# A Nanobody Against a Helical Face of a Tyrosine Phosphatase

The surface covered by the binder was a mostly helical face of the low molecular weight protein-tyrosine-phosphatase from *Streptomyces coelicolor*, where small side chains lay among charged ones. The binder was a nanobody, which met this face with its three variable loops (CDR1 to CDR3) and part of its framework.

Target sequence: MTYRVCFVCTGNICRSPMAEAVFRARVEDAGLGHLVEADSAGTGGWHEGEGADPRTEAVLADHGYGLDHAARQFQQSWFSRLDLVVALDAGHLRALRRLAPTERDAAKVRLLRSYDPAVAGGDLDVPDPYYGGRDGFEECLEMVEAASTGLLAAVREQVEGRAA

Starting nanobody: QVQLQESGGGLVQPGGSLRLSCAASGFTLDKYVMYWVRQAPEKGLEWVSTILNDNSLKYYKDSVKGRFTVSRDNAKNTLYLQMNSLKPEDAAQYYCAALKVSLSSTTVYRGQGTQVTVSS

The predicted pose of the binder on its target:
């Protein structure tokens, strides 16, 4: 039984593909690739079918992450197959919870930075780097990396805490 | 009750080394994901390092890779951060943090910190 995680931002070309790539690497590091699957999507469909932003691809490559990506719009029907939906900011969180068919599905939506101990009680948004320079993408990656270690731990507890 | 107490900070010259300690009480350290975070003057908290609850995986902020090593001693219920080749940019208040993982929530415990100053 596979635990399914989907990362969601607006266009699915900058923040959420970056989060997907980093988290997948964490899952592989932990030997959990057979129990955990990760993908990503956008709240909007503007970029459907496109690869990730070249700046996202560049930062990921420079830090040793791989990514094979085509942008997709998140669909309401996906809640039934997903275990965890990770929103990149509060706007994404609200949109996804409003889209969820039931309160049980809405409860699957969590903010990425809620898993980052450095921001506990603070701003949980990953800012949109799209209109900034390369430094904005590097900062985005750092936020994603920091949160992904806590997220990996939370997901590992779920999959290993289930009876063998 | 959970308590974390950092120690081992101090003044060092650039290129020097320090070993920070974080003594835990009220819980078993090996049951938690442990972190080092830091706060430089006029900056927010920033993540430095993570060690998972089984010691199998360690992660570092890019700027400290190769210079810092996180570890834990389960017999002493203590987390460590070995900091080598220290730079002025590493000067900060350093905190250890414990993450309690649950189904739908994340609880963070954090100590009061220990100051690291890097100057000639």
């Amino acid at each position: 039984m596979t635990y399914r995680v989907c990362f969601v931002c607006t266009g699915n070309i900058c923040r959420s593909p970056m989060a997907e790539a980093v988290f997948r690497a964490r899952v592989e590091d932990a030997g959990l690739g057979h129990l955990v699957e990760a993908d990503s999507a956008g709240t909007g469909g503007w970029h459907e079918g496109e690869g990730a932003d070249p700046r996202t691809e560049a930062v990921l490559a420079d830090h040793g992450y791989g990514l094979d990506h085509a942008a997709r719009q998140f669909q309401q029907s996906w809640f039934s197959r997903l275990d965890l939906v990770v929103a990149l900011d509060a706007g994404h969180l609200r949109a996804l919870r409003r889209l969820a068919p039931t309160e049980r599905d809405a409860a699957k939506v969590r903010l990425l930075r809620s898993y980052d101990p450095a921001v506990a009680g603070g701003d949980l948004d990953v800012p949109d780097p799209y209109y900034g320079g390369r430094d904005g993408f590097e900062e985005c990656l750092e936020m994603v990396e920091a949160a992904s270690t806590g997220l990996l731990a939370a997901v590992r507890e779920q999959v290993e805490g289930r009876a063998a | 009750q959970v308590q974390l107490q950092e120690s081992g900070g101090g003044l060092v010259q650039p290129g020097g080394s320090l070993r920070l300690s974080c003594a835990a009480s009220g819980f078993t350290l090996d049951k938690y994901v442990m972190y080092w975070v830091r706060q430089a003057p006029e900056k927010g908290l920033e993540w430095v390092s993570t060690i998972l609850n089984d010691n199998s995986l360690k992660y570092y902020k890019d700027s400290v890779k190769g210079r810092f090593t996180v570890s834990r001693d389960n017999a002493k219920n203590t987390l460590y951060l070995q900091m080598n080749s220290l730079k002025p940019e590493d000067a900060a208040q350093y905190y250890c943090a414990a993450l309690k993982v649950s189904l739908s929530s994340t609880t963070v415990y954090r100590g009061q910190g220990t100051q690291v100053t890097v100057s000639s």

All structures and binding changes described here were computed, not measured. Residues are numbered sequentially along each chain, without an antibody numbering scheme. Each candidate was compared with the reference, the best design up to that point.

## CDR1 and CDR3 along the helices

Swapping asparagine 55 to aspartate and valine 101 to proline was evaluated for its effect on binding, and the prediction was favorable. Position 55 had no stable contact either way. Val101 had rested against target Ala154, whereas Pro101 lay on Ala153. Proline offers a compact nonpolar surface and restricts the backbone, so it may have steadied CDR3. Both swaps were carried forward.

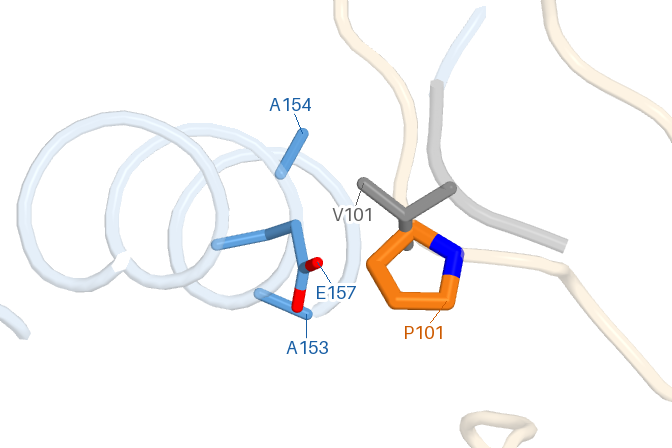
Valine 101 to proline near target Ala153, Ala154 and Glu157, with the old side chain gray, the new one orange and target residues blue. These views use one predicted model apiece and draw its polar contacts as dashes; some don't hold up in repeat predictions, and the text doesn't count them.

On the next prediction, valine 33 to tryptophan with serine 104 to glutamine would make binding much weaker. Val33 had only grazed target Ala153; Trp33 covered it and Gly150, while Gln104 made a backbone hydrogen bond to target Arg110. However, binder Leu52 left Ala153 and binder Asn53 lost its bond to target Arg156, suggesting that the indole crowded CDR2. The reference stood.

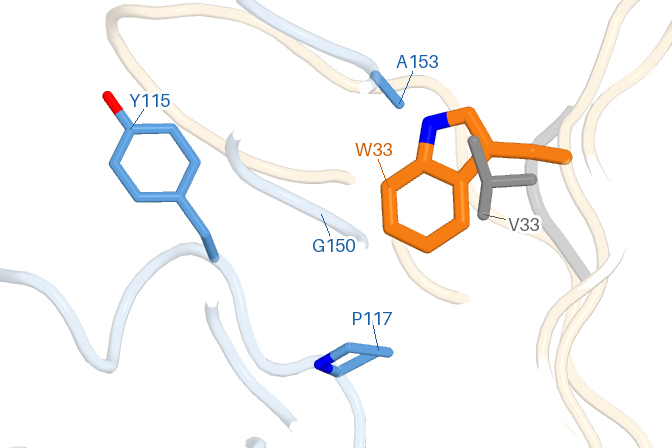
Valine 33 to tryptophan near target Pro117, Gly150 and Ala153.

Introducing tyrosine 35 to methionine and serine 102 to methionine was expected to weaken binding. Met35 still touched target Pro117 but lacked the hydroxyl with which tyrosine had bonded to the backbone of target Gly150. Met102 remained as marginal as serine, apparently offering little in return. Neither swap was kept.

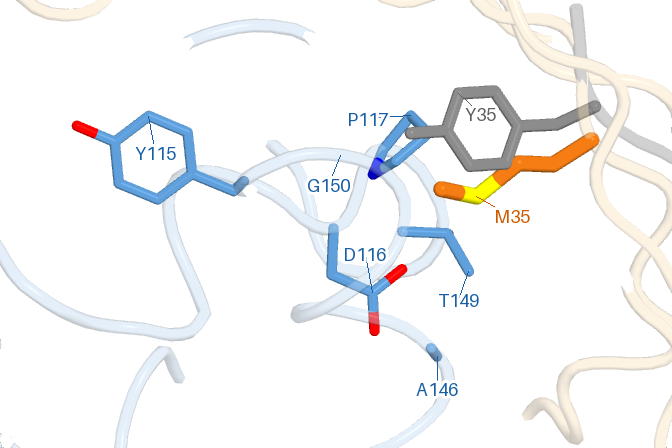
Tyrosine 35 to methionine near target Pro117, Ala146 and Gly150.

The modeled complex suggested that tyrosine 35 to leucine, serine 56 to tyrosine and serine 104 to glutamate together loosened binding. Leucine likewise kept the Pro117 contact without the hydrogen bond, and binder Val37 and Leu45 parted from target Ala118. Tyr56 found no partner. A new salt bridge from Glu104 to target Arg110 was seemingly too little compensation, and the candidate was dropped.

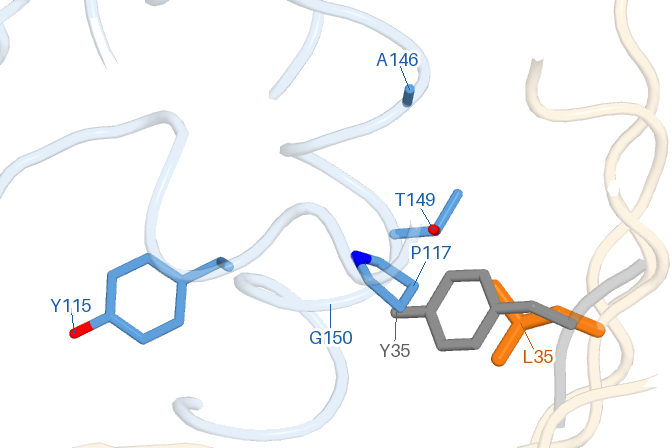
Tyrosine 35 to leucine near target Pro117, Thr149 and Gly150.

## CDR2 and CDR3 across the face

With leucine 57 to isoleucine, threonine 106 to glutamine and valine 108 to tyrosine, the binder was predicted to underperform the reference. Gln106 reached target Ser114 and Tyr115, and Tyr108 bonded to the backbone of target Pro117. Ile57, which branches nearer the backbone than leucine, kept target Ala30 but lost Asp29, and binder Tyr59 lost its bond to that aspartate. These losses may have outweighed the gains in CDR3, and the reference remained.

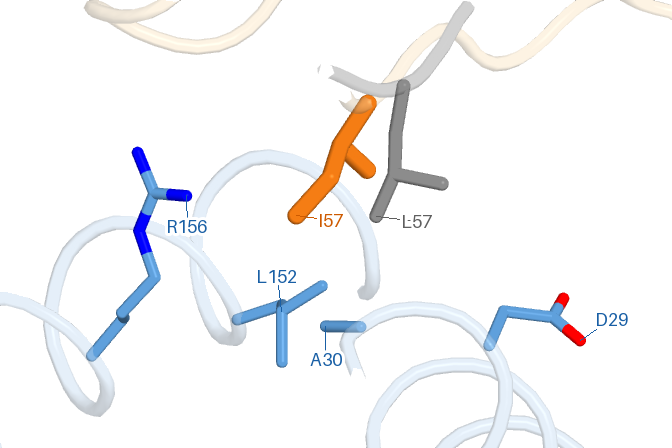
Leucine 57 to isoleucine near target Asp29 and Ala30.

All told, the candidate with tyrosine 35 to asparagine, threonine 50 to glutamine and tyrosine 59 to tryptophan bound far more weakly in the model. Gln50 added a bond to the backbone of target Thr149, but the tyrosines' bonds to target Gly150 and Asp29 disappeared, as did that from binder Asn53 to target Arg156. Removing the hydroxyls was a plausible cause, and the set was discarded.

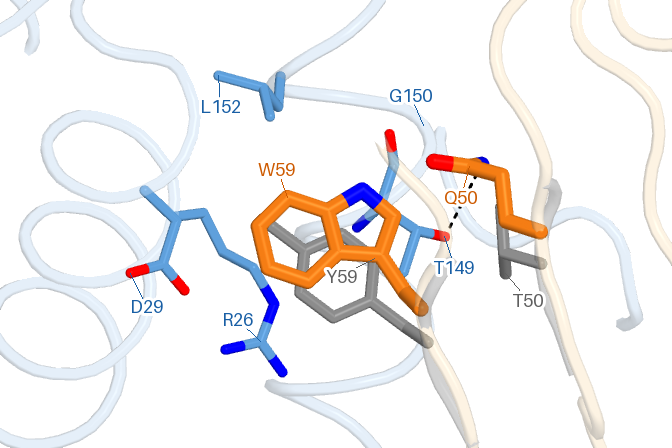
Tyrosine 59 to tryptophan and threonine 50 to glutamine near target Arg26, Asp29 and Thr149.

Proline 101 to arginine with serine 102 to tryptophan was evaluated next, and the computed verdict was strongly unfavorable. The new residues could not be placed reliably, so contacts could not explain the rejection. Two bulky side chains may simply not have fitted where proline had met target Ala153.

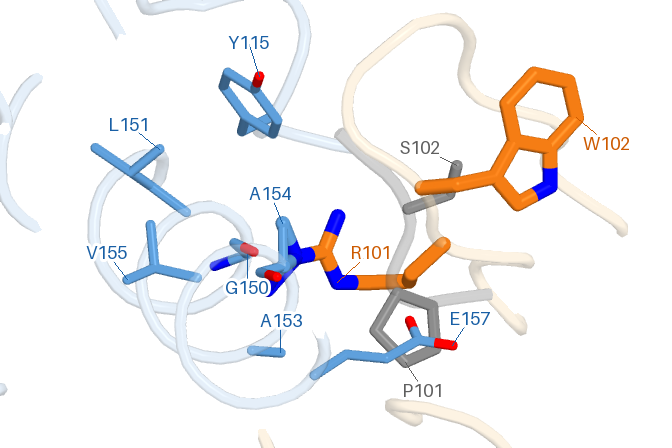
Proline 101 to arginine and serine 102 to tryptophan near target Tyr115, Ala153 and Ala154.

As predicted, a combination of aspartate 54 to arginine, aspartate 55 to glycine, proline 101 to valine and serine 104 to phenylalanine would make binding weaker. Arg54 exchanged a salt bridge with target Arg156 for bridges with Glu157 and Glu160, while staying near Arg156's like charge. Gly55 made no lasting contact, and Phe104 leaned on target Arg110. Val101 touched target Glu157 instead of Ala153, perhaps seating the loop less well. None was retained.

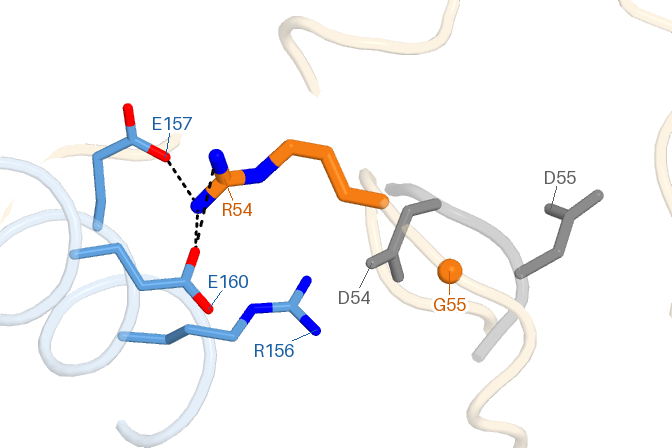
Aspartate 54 to arginine and aspartate 55 to glycine near target Arg156, Glu157 and Glu160.

## The middle of CDR3

Adding asparagine 53 to glutamine and leucine 103 to glutamate was expected to make binding weaker. Gln53 preserved the bond to target Arg156. Leu103 had nestled against target Ala154, Val155 and Gln158, with backbone bonds to Arg110 and Tyr115, and Glu103 kept none of this. A carboxylate is costly to bury, which probably explained its withdrawal. The reference was unchanged.

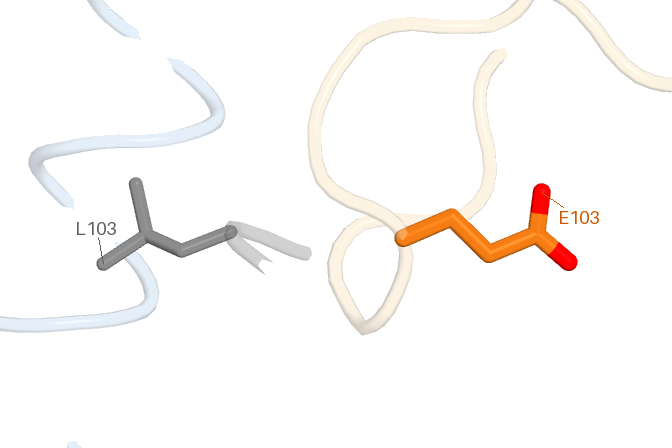
Leucine 103 to glutamate, with the old binder laid onto the new pose and no target residue close enough to draw.

Modeling suggested that tyrosine 35 to leucine, threonine 50 to aspartate, leucine 57 to arginine and leucine 103 to tyrosine greatly loosened binding. All four original residues had touched the target, and their replacements had no dependable modeled position. The candidate was set aside with no single cause identifiable.

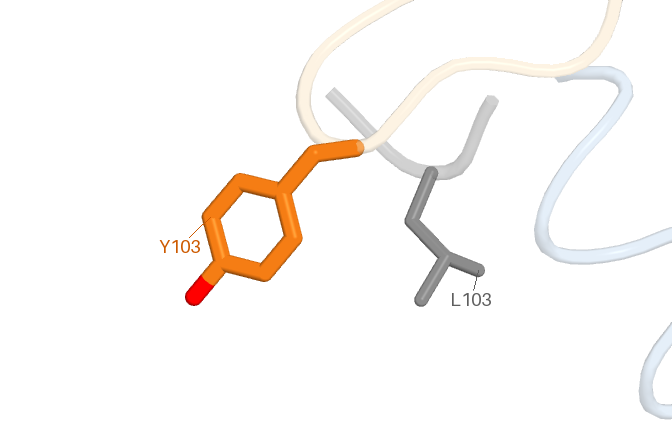
Leucine 103 to tyrosine, with the old binder superimposed on the new pose and no target residue within drawing range.

Carrying tyrosine 35 to threonine, tyrosine 59 to histidine and leucine 103 to tryptophan, the binder was predicted to fall short of the reference. Trp103 reached target Tyr3 and Lys108 but gave up Ala154 and Val155. His59 bonded to target Arg26 and Thr149 instead of Asp29, Thr35 lacked the bond to target Gly150, and binder Thr50 lost its bond to Thr149. The new contacts apparently did not replace the old, and the swaps were dropped.

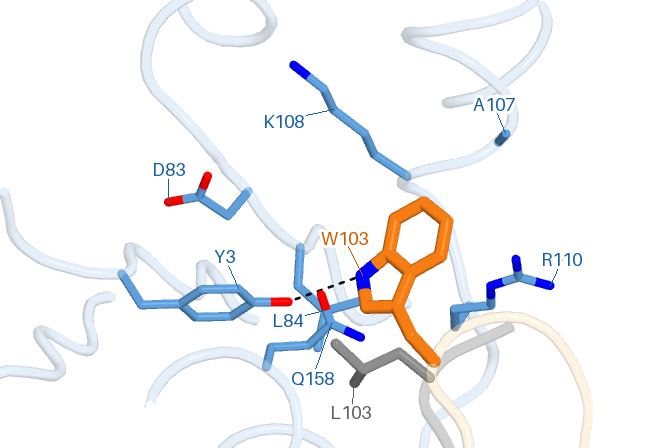
Leucine 103 to tryptophan near target Tyr3, Lys108, Arg110 and Gln158.

## The surfaces around target Arg156 and Pro117

Overall, the candidate with aspartate 30 to serine, aspartate 54 to arginine and threonine 106 to glutamine bound more strongly in the model. Position 30 stayed out of contact. Arg54 paired with target Glu160, binder Asp55 took over the salt bridge to target Arg156, and Gln106 settled against target Tyr115. Arg54 and Gln106 had each appeared in a losing candidate, so context seemed to matter: here Asp55 may have offset the repulsion between the arginines, as glycine could not. This became the reference.

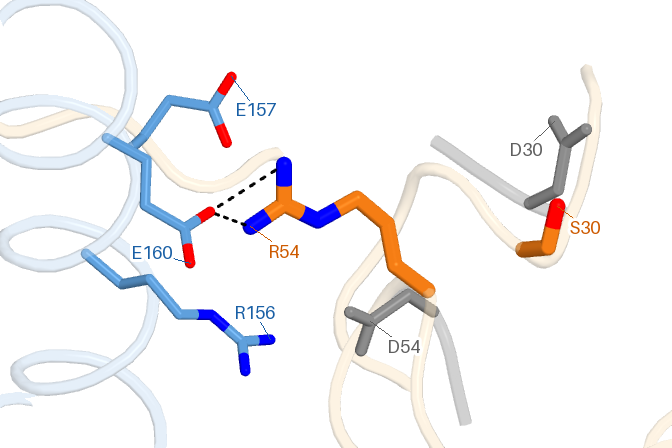
Aspartate 54 to arginine and aspartate 30 to serine, with target Arg156, Glu157 and Glu160.

Serine 56 to glycine, serine 104 to threonine, serine 105 to aspartate and valine 108 to tyrosine were assessed together, and the predicted effect was favorable. The first three positions had little or no contact before or after. Where valine had only brushed target Pro117, Tyr108 bonded to its backbone and lay against both it and Ala120. This was the clearest gain, although tyrosine had not rescued the earlier Ile57 candidate. All four were kept.

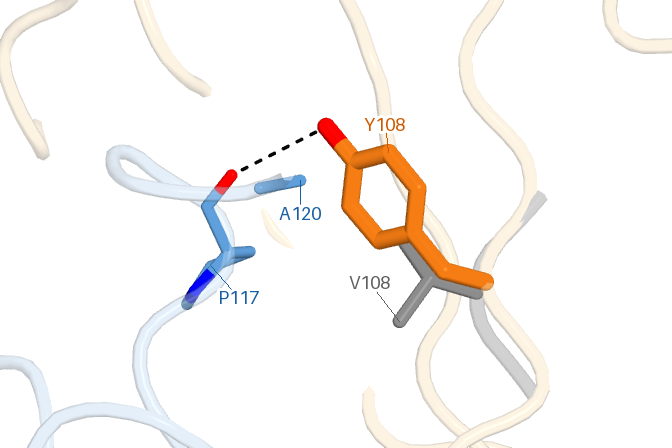
Valine 108 to tyrosine near target Pro117 and Ala120.

## CDR2 and the flanks of CDR3

By the next calculation, threonine 50 to glutamine, aspartate 55 to glutamine and alanine 97 to isoleucine would make binding slightly stronger. The longer Gln50 kept a bond to target Thr149 and reached the backbone of Glu145, this time with binder Tyr35 and Tyr59 intact. Gln55 traded the salt bridge with target Arg156 for a hydrogen bond and touched Ala30. Ile97 reached target Pro117, which alanine had not, and Tyr35 gained a bond to the backbone of target Ala146. The reference took on all three.

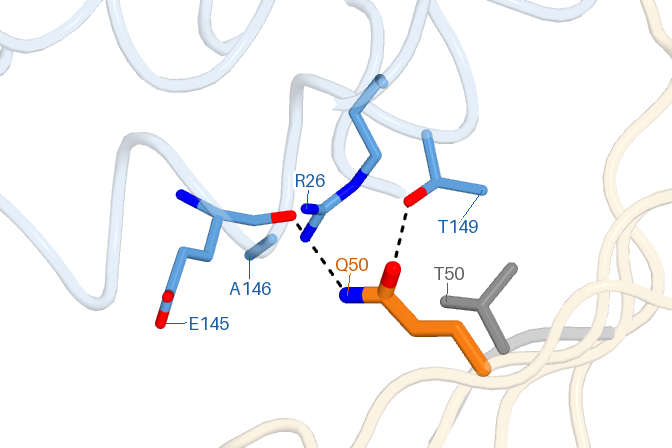
Threonine 50 to glutamine near target Glu145, Ala146 and Thr149.

Introducing arginine 54 to histidine, leucine 57 to histidine and tyrosine 108 to valine was expected to leave binding about the same. His54 shed both the attraction to target Glu160 and the repulsion from Arg156. His57 lost target Ala30 but bonded to Asp29, and Val108 still touched target Pro117. Gains and losses may have canceled, and the reference was retained.

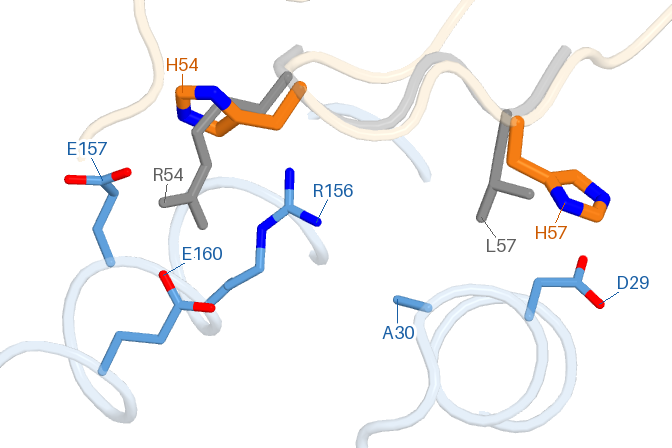
Leucine 57 to histidine and arginine 54 to histidine near target Asp29, Ala30, Arg156 and Glu160.

The modeled complex indicated that returning glutamine 50 to threonine, isoleucine 97 to alanine and proline 101 to valine loosened binding sharply. Contacts from positions 50 and 97 to target Glu145 and Pro117 vanished, as did bonds from binder Tyr35 and Trp47 to the target backbone. Val101 touched the same residues as proline. Because Gln50 and Ile97 had arrived with only a slight gain, proline's rigidity may have mattered, though no candidate isolated it. The reversions were rejected.

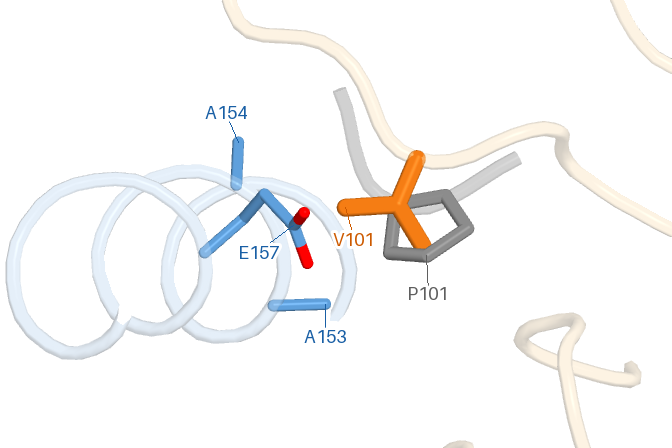
Proline 101 to valine near target Ala153, Ala154 and Glu157.

## The whole interface

The best design was the candidate that introduced Gln50, Gln55 and Ile97, and it was predicted to bind far better than the starting nanobody. It also carried Ser30, Arg54, Gly56, Pro101, Thr104, Asp105, Gln106 and Tyr108.

Final sequence: QVQLQESGGGLVQPGGSLRLSCAASGFTLSKYVMYWVRQAPEKGLEWVSQILNRQGLKYYKDSVKGRFTVSRDNAKNTLYLQMNSLKPEDAAQYYCIALKPSLTDQTYYRGQGTQVTVSS

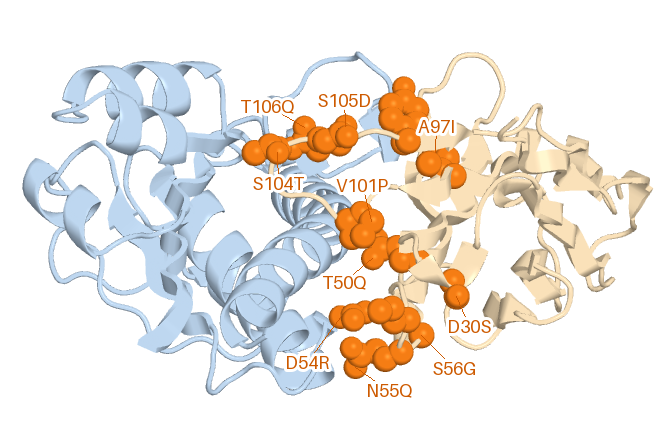
The final complex, with the target pale blue, the binder pale orange and side chains that differ from the start as orange spheres.

Because swaps always came in groups, preferences at single positions remain inferences. The predictions favored compact nonpolar residues along the target's alanine-rich helix, with binder Pro101 on Ala153 and binder Leu103 beside Ala154. They favored tyrosine at binder positions 35 and 59, combining ring packing with hydrogen bonds to the target backbone and Asp29, respectively. Binder Ile97 and Tyr108 helped cover target Pro117, although valine at 108 was tolerated in one combination.

Polar partners suited the rest: binder Gln50 for target Thr149, binder Asn53 and Gln55 for target Arg156, and binder Gln106 against target Tyr115. Framework Trp47 and Lys61, never varied, engaged target Glu142, while binder positions 54 and 57 allowed some variety. The predictions disfavored combinations that put bulk at 33, 101 or 102, placed a charge or an aromatic ring at 103, or removed Tyr35, Tyr59 or Pro101, even when new contacts formed elsewhere.